# Designing a nanobody against ribonuclease E inhibitor RraB

The target is RraB from Bacteroidota: MSQYITKESNNENIVEQKEMNGHTFSILIDKRYKEFEEVQLDFYFYSDDPVKLEKLAENLSSKGYEMDVVEESSSENEFVLDGTSIAINLSIENLNKWTTEMCNLGLSHDCEFSGWELEI

The starting nanobody, numbered sequentially rather than by an antibody scheme: QVQLQESGGGLVQAGGSLRLSCAASGHTNSLLPMGWFRQAPGKEREFVGAIILPIDLASYADSVKDRFTISRDNAKNTVYLEMNNLKPEDTAVYYCAARQLLLADGYRPHRYDYWGQGTQVTVSS

Predicted complex (target, then binder):
Amino acid sequence: MSQYITKESNNENIVEQKEMNGHTFSILIDKRYKEFEEVQLDFYFYSDDPVKLEKLAENLSSKGYEMDVVEESSSENEFVLDGTSIAINLSIENLNKWTTEMCNLGLSHDCEFSGWELEI
Amino acid sequence: QVQLQESGGGLVQAGGSLRLSCAASGHTNSLLPMGWFRQAPGKEREFVGAIILPIDLASYADSVKDRFTISRDNAKNTVYLEMNNLKPEDTAVYYCAARQLLLADGYRPHRYDYWGQGTQVTVSS
């Protein structure tokens, strides 16, 4: 069974995602949102095996997340899972906590958390 | 609909420089993430760099970091790719791409909704 991500790459991803959260949060508050507003985020996972993503989707669905079907991505042997989060109270602390949880859940399924987005 | 048009490609000697432009028209007030991608013959389209508004936060592929710079002119609805110290391996068709939503992961082409036609860059040795 091939490994798609490692604990080390996940640690790097967590750092990168938190850095991006700081910039993205500033944009959201500046443009359209208020701190502590309830939001639902669109998010993305990738892996090399659709079964890994399907199992992750089952886990997330059991927690109330809205999950799309697994699809092929831009590259051969890469698959993507899109989803929409449950309600999150918009603060940098909650974004970073949620992001870290998503990265670690992805690691446990050998799936990479790629990030999130929100309409502005 | 957003329409994107690249320009500025051409033939350049190794070590040279080029500036590509990506002019946007249509619903330009919603252009937030802009990405540059390239494709050499027989290869998959690969990420070059992306910029996220409004703070002009840019990220780059490792292979072009410190040589390429993305910048933006909002008055002209145009994004630029300044390419310095060009190498033969930079030879490719360069595409600009855009998405109307805030995009936290800009390096995968399938995330982008709008694409230009491409502009050829050829770096001779």

All the structures and binding effects described here are computed predictions, not measurements.

## CDR2 and CDR3 across the target's helix and strands

Is this binder improved by L57T and R108K? It appears not; predicted binding worsens greatly. Binder L57 rests on target M20 and H23, while R108 forms salt bridges with target E78 and E112. Threonine offers less nonpolar surface, and lysine keeps the charge without arginine's broad hydrogen-bonding group. Either could matter, but the variant cannot be placed reliably.

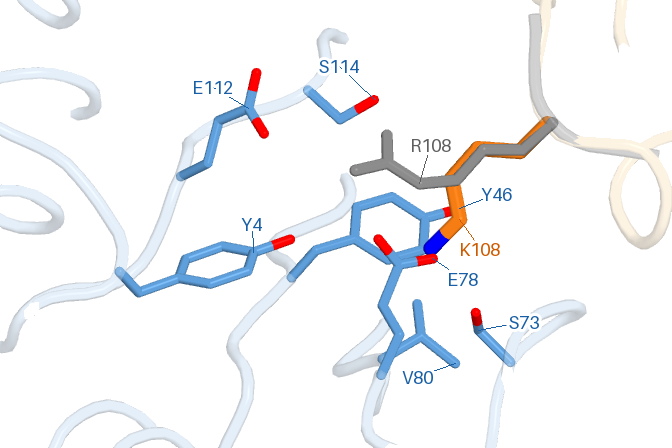
R108K laid onto the earlier pose, with the old side chain gray, the new one orange, and target residues including Y46, E78 and E112 blue. Throughout, dashed lines are the polar contacts of just the one model drawn; a bond that most other predictions lack is treated as absent in the text.

If we make L103V and Y107L, do we lose affinity? Yes, predicted affinity falls. Both original residues only graze the target, whereas V103 meets target T24, L28 and I120, and L107 makes a backbone bond with S114. However, the binder shifts and its R108 loses target E112, which may outweigh those gains.

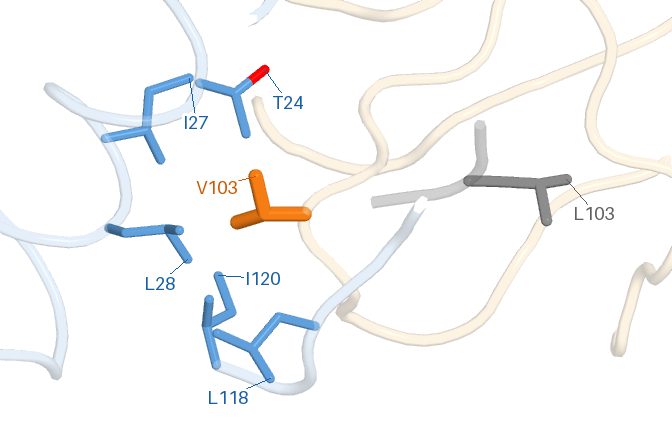
L103V, with the old binder laid onto the new pose, near target T24, L28 and I120.

Would a variant with P54T, L102T, D105A and R108M bind more weakly than the working design, or more strongly? Much more weakly, the prediction says. Polar threonines replace residues lying against target I27, and the side chains bonding to target S114, E78 and E112 disappear. With no dependable pose, we cannot apportion the blame.

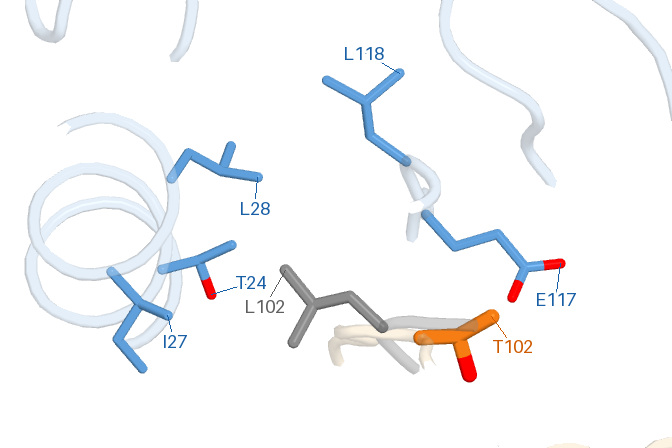
L102T beside target T24, I27 and L28.

## The target's Y46 and V80 surface, and the helix opposite CDR2

How do L53P, L57A, H110N and R111T change affinity? They are predicted to lower it sharply. Binder H110 and R111 both hydrogen-bond to target Y46, and R111 pairs with target D82. Shorter side chains may not reach, and proline may distort CDR2, though no trustworthy structure emerges to show it.

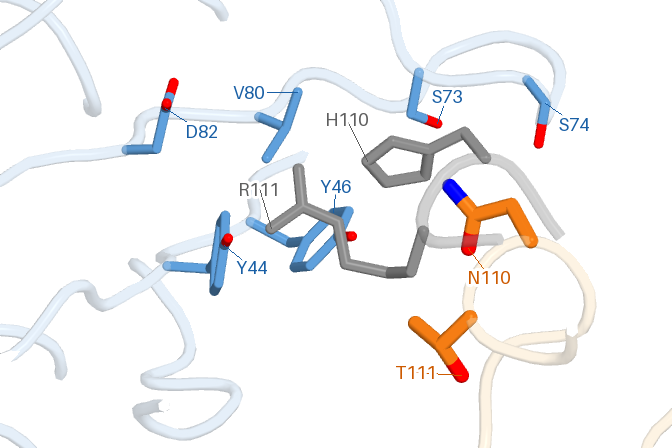
H110N and R111T near target Y44, Y46 and D82.

Do I52L, P54Q, R99Q and H110L improve the binder? Apparently not; modelled binding worsens. Q54 still touches target I27, but L52 barely reaches M20 and Q99 gives up the salt bridge to E117. Of the histidine's target partners, L110 retains only V80. Lost polar contacts plausibly contribute.

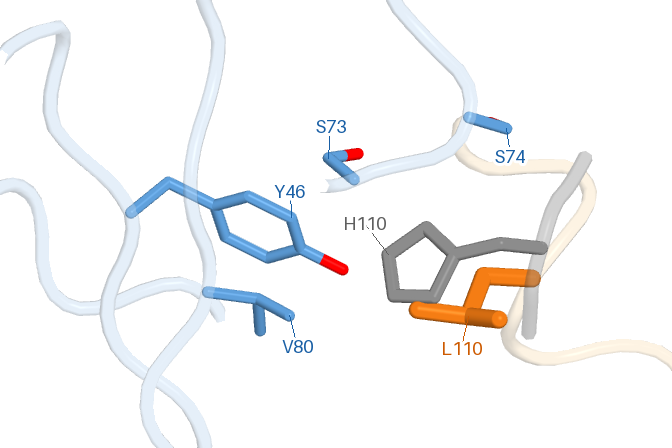
H110L among target Y46, S73, S74 and V80.

If we make L32V, I52L, L57Y and H110Y, do we lose affinity? No, we are predicted to gain it, and this becomes the working design. V32 grazes target I120, L52 meets I27, and Y57 covers M20 and H23. Y110 trades hydrogen bonds with target Y46 and S74 for one with E71.

Meanwhile, binder L102 and A104 form backbone bonds with target L118 and W116. Such pairing may help hold CDR3 in place, but no single substitution can take the credit.

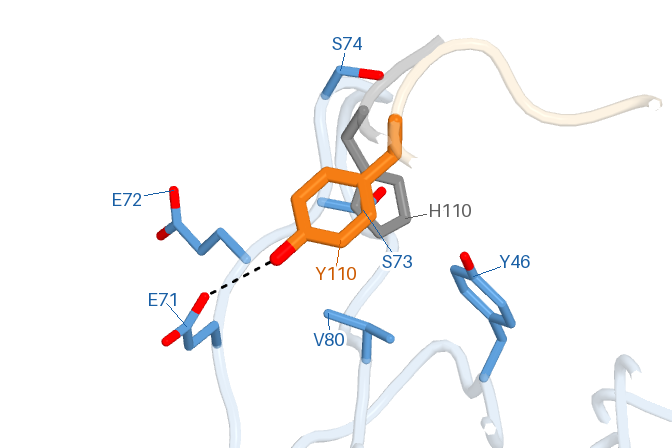
H110Y near target Y46, E71, S73 and V80.

## CDR3 along target S114 to I120

Would S30P, I55R, L103H and D105T make binding weaker or stronger? Far weaker, by prediction, with no reliable pose. I55R puts a charge where isoleucine lies against target H23 and I27, L103H makes the contact with target Y44 more polar, and D105T alters a partner of target S114. Any of these could interfere, as could the proline.

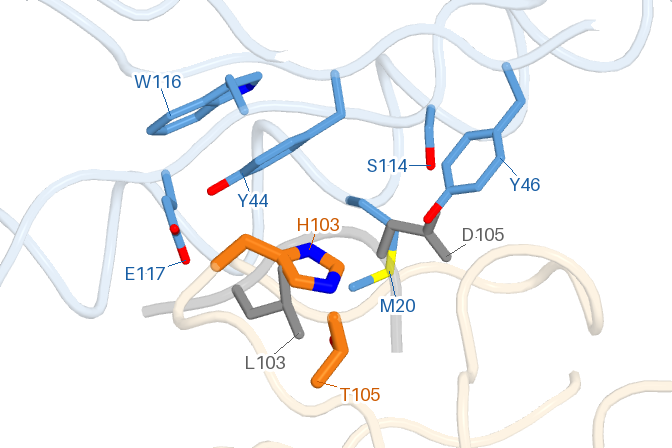
L103H and D105T near target Y44, S114 and W116.

How do R99N and L102F change affinity? They lower it in the model. N99 loses target E117. Binder L102 nestles among target T24, I27, L28, W116 and I120, whereas phenylalanine keeps only T24 and I27, suggesting that the rigid ring fits less well. Binder R111 also loses its bonds to target Y46 and D82.

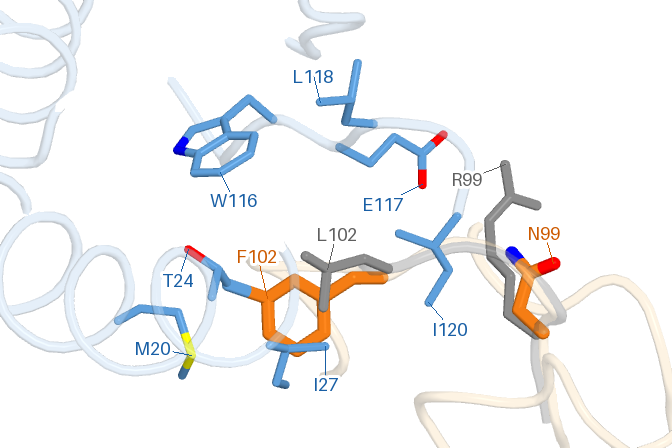
L102F and R99N near target T24, I27 and E117.

Is the binder improved by L101V and A104S? It appears so, by a large predicted margin, and both are carried forward. V101 keeps the contacts with target E117 and E119. S104 retains its backbone pairing with target W116 and adds packing and another hydrogen bond to that backbone, while binder D105 reaches target Q17. The small hydroxyl may secure the loop, although serine is not tested alone.

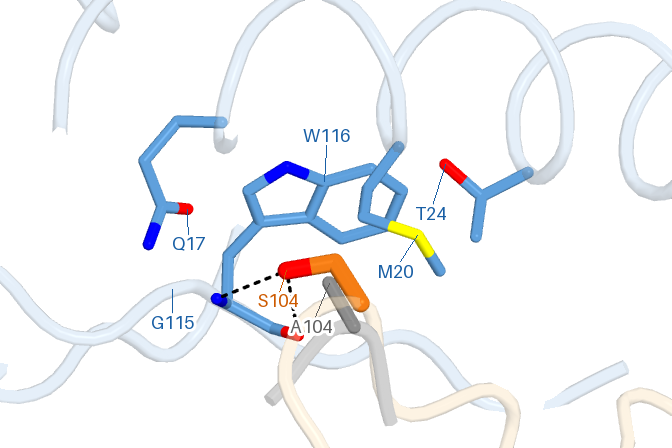
A104S beside target Q17, G115 and W116.

Do we lose affinity with L103T and R108Y? Yes, predicted affinity falls steeply. T103 gains a hydrogen bond to the backbone of target W116. Y108 still lies against target Y46 and hydrogen-bonds to E112, but a neutral ring cannot form salt bridges with E78 and E112. That acidic patch probably prefers arginine.

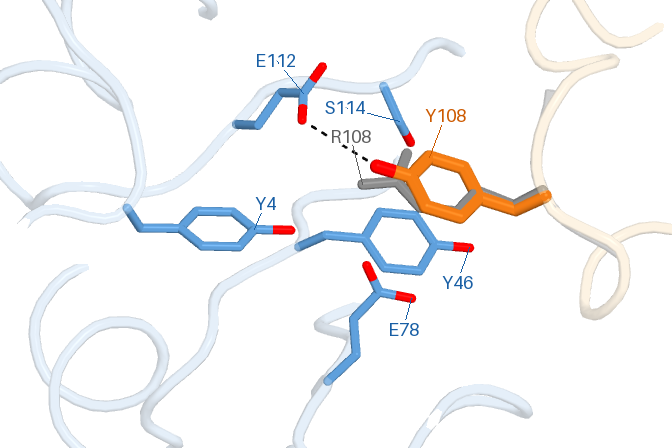
R108Y near target Y46, E78 and E112.

Would the V32Q and D105N variant bind more weakly or more strongly? Much more weakly is the expectation. Q32 loses valine's contact with target I120, and N105 leaves target Q17 and S114 for M20, N21 and W116. The binder shifts, and its framework E44 lets go of target S75 and E76. Either substitution might drive this rearrangement.

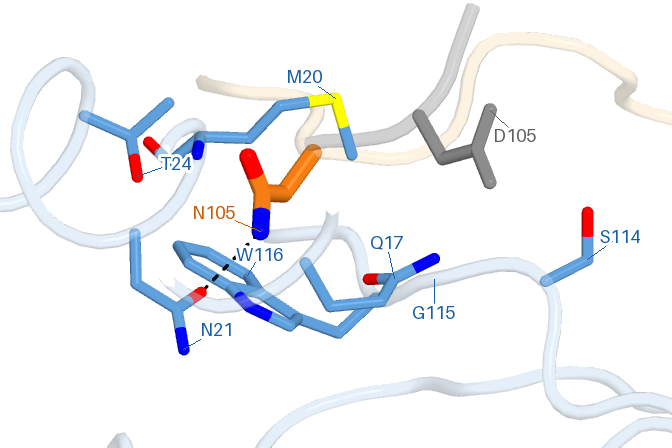
D105N among target Q17, N21, S114 and W116.

## The target's S74 loop and neighboring strands

How does D105N paired with Y110E change affinity? Predicted affinity stays about level, so we keep the working design. This time N105 remains on target S114, suggesting that the previous loss involves V32Q or that particular combination. E110 exchanges the bond to target E71 for bonds to Y46 and S74, while binder R108 loses hydrogen bonds to target Y4 and S114.

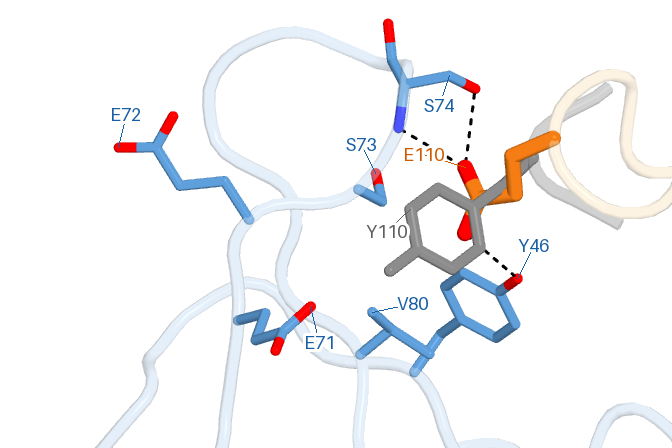
Y110E near target Y46, E71 and S74.

Is the binder improved by S104V and Y110D? It appears not; computed binding worsens. D110 bonds to target Y46 and S74 much as glutamate does. V104 keeps the backbone pairing with target W116 but has no hydroxyl for the additional bond, and binder L102 loses target I120. The missing hydroxyl is a plausible cause, though the shorter acid may contribute.

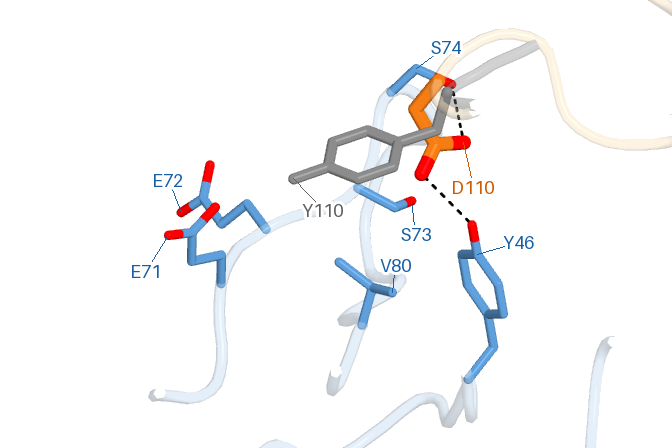
Y110D near target Y46, S74 and V80.

If we make R99H and R111V, do we lose affinity? No, predicted affinity is roughly kept, though neither substitution is carried forward. H99 replaces the salt bridge to target E117 with a hydrogen bond. V111 holds only target Y44, but binder Y110 picks up target D82, perhaps compensating for the arginine.

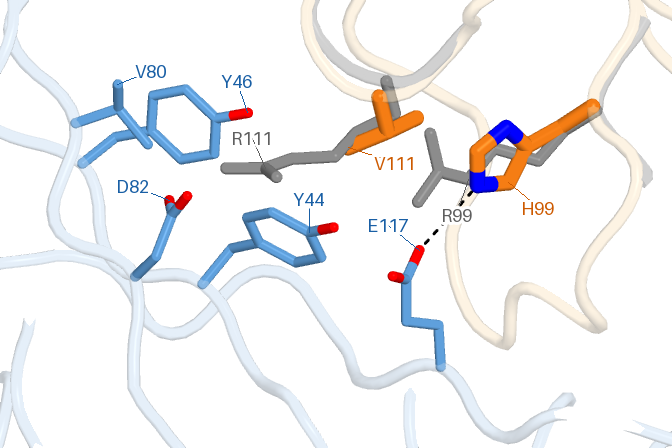
R111V and R99H near target Y44, D82 and E117.

Would G106L with Y110E bind more weakly than the working design, or more strongly? More strongly, by prediction, and we adopt both. Glycine makes no lasting contact, whereas L106 settles against target M20. E110 again bonds to target Y46 and S74. Since Y110E brings no net gain alongside D105N, the new nonpolar contact may supply the benefit, although the two variants also differ at 105.

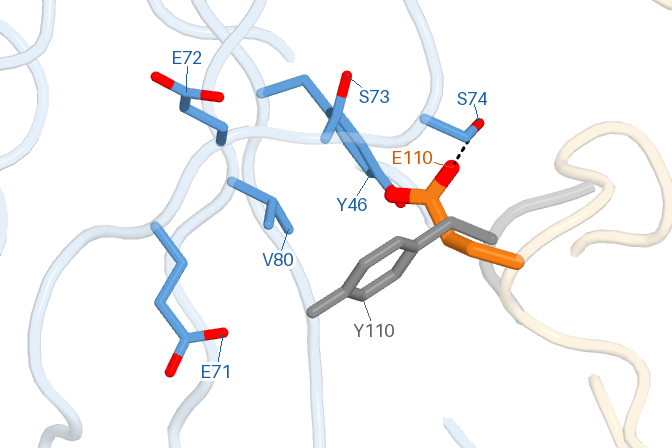
Y110E among target Y46, S73, S74 and V80.

## CDR3 between the target's helix and acidic residues

How do P54T, R99S, L102F and D105G change affinity? They lower it greatly in the model. T54 scarcely reaches target I27, S99 loses E117, F102 loses I27 and L28, and G105 drops the bond to Q17. Several anchors seem to loosen together.

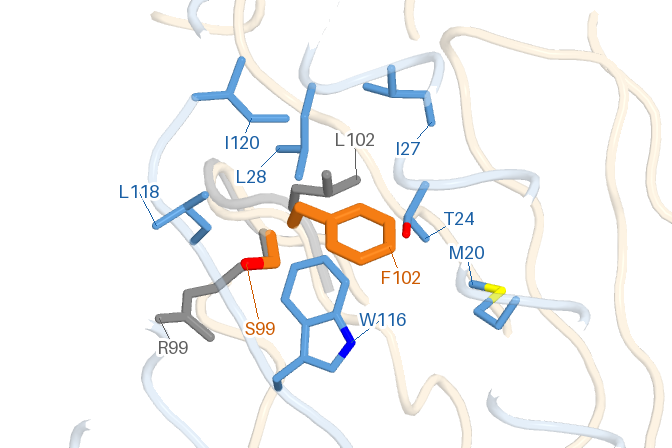
L102F and R99S near target T24, I27, L28 and W116.

Is the binder improved by I55L, V101S, D105G and R108I? It appears not; predicted binding is far worse. L55 preserves the contacts with target H23 and I27, but S101 trades packing along target E117 to E119 for a hydrogen bond to the L118 backbone. G105 loses target Q17, and I108 cannot pair with E78 or E112. Losing that charge probably contributes.

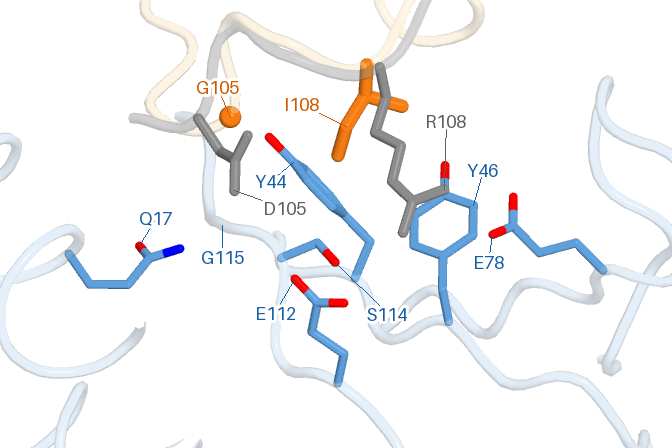
R108I and D105G near target Q17, E78, E112 and S114.

## The whole interface

The best design carries L32V, I52L, L57Y, L101V, A104S, G106L and H110E. Its interface is confidently modelled, and it is predicted to bind far better than the starting nanobody.

Its sequence is: QVQLQESGGGLVQAGGSLRLSCAASGHTNSLVPMGWFRQAPGKEREFVGAILLPIDYASYADSVKDRFTISRDNAKNTVYLEMNNLKPEDTAVYYCAARQVLLSDLYRPERYDYWGQGTQVTVSS

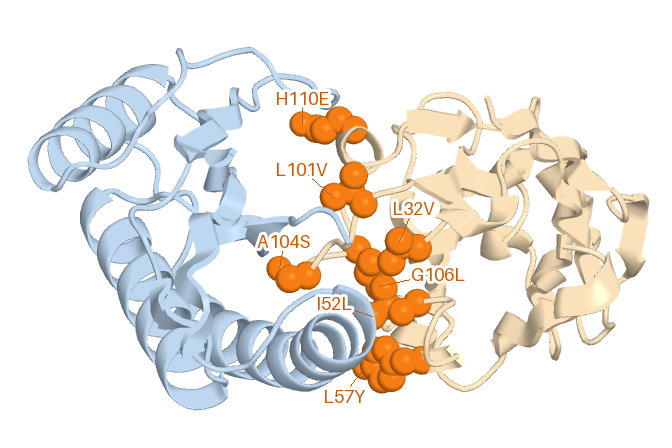
The final complex, with the target pale blue, the binder pale orange, and side chains that differ from the start as orange spheres.

What, then, does RraB want from a binder? Along its helix from M20 to L28, the predictions favor nonpolar or aromatic side chains: binder L52, P54, I55, Y57, L102 and L106. Along target W116 to I120, they favor backbone pairing through binder 102 and 104, a small hydroxyl at 104, and compact valines at 32 and 101.

They also favor binder R108 facing target E78 and E112, a side chain at 99 that can bond to target E117, and aspartate, or possibly asparagine, at 105 beside target S114. Glutamate or tyrosine suits 110, near the target's S74 loop, while R111 seems replaceable when a neighbor takes over target D82.

The predictions argue against replacing R108, putting phenylalanine or threonine at 102, stripping the side chain from 105, or making the nonpolar contacts polar. Because every variant combines substitutions, each of these preferences remains an inference.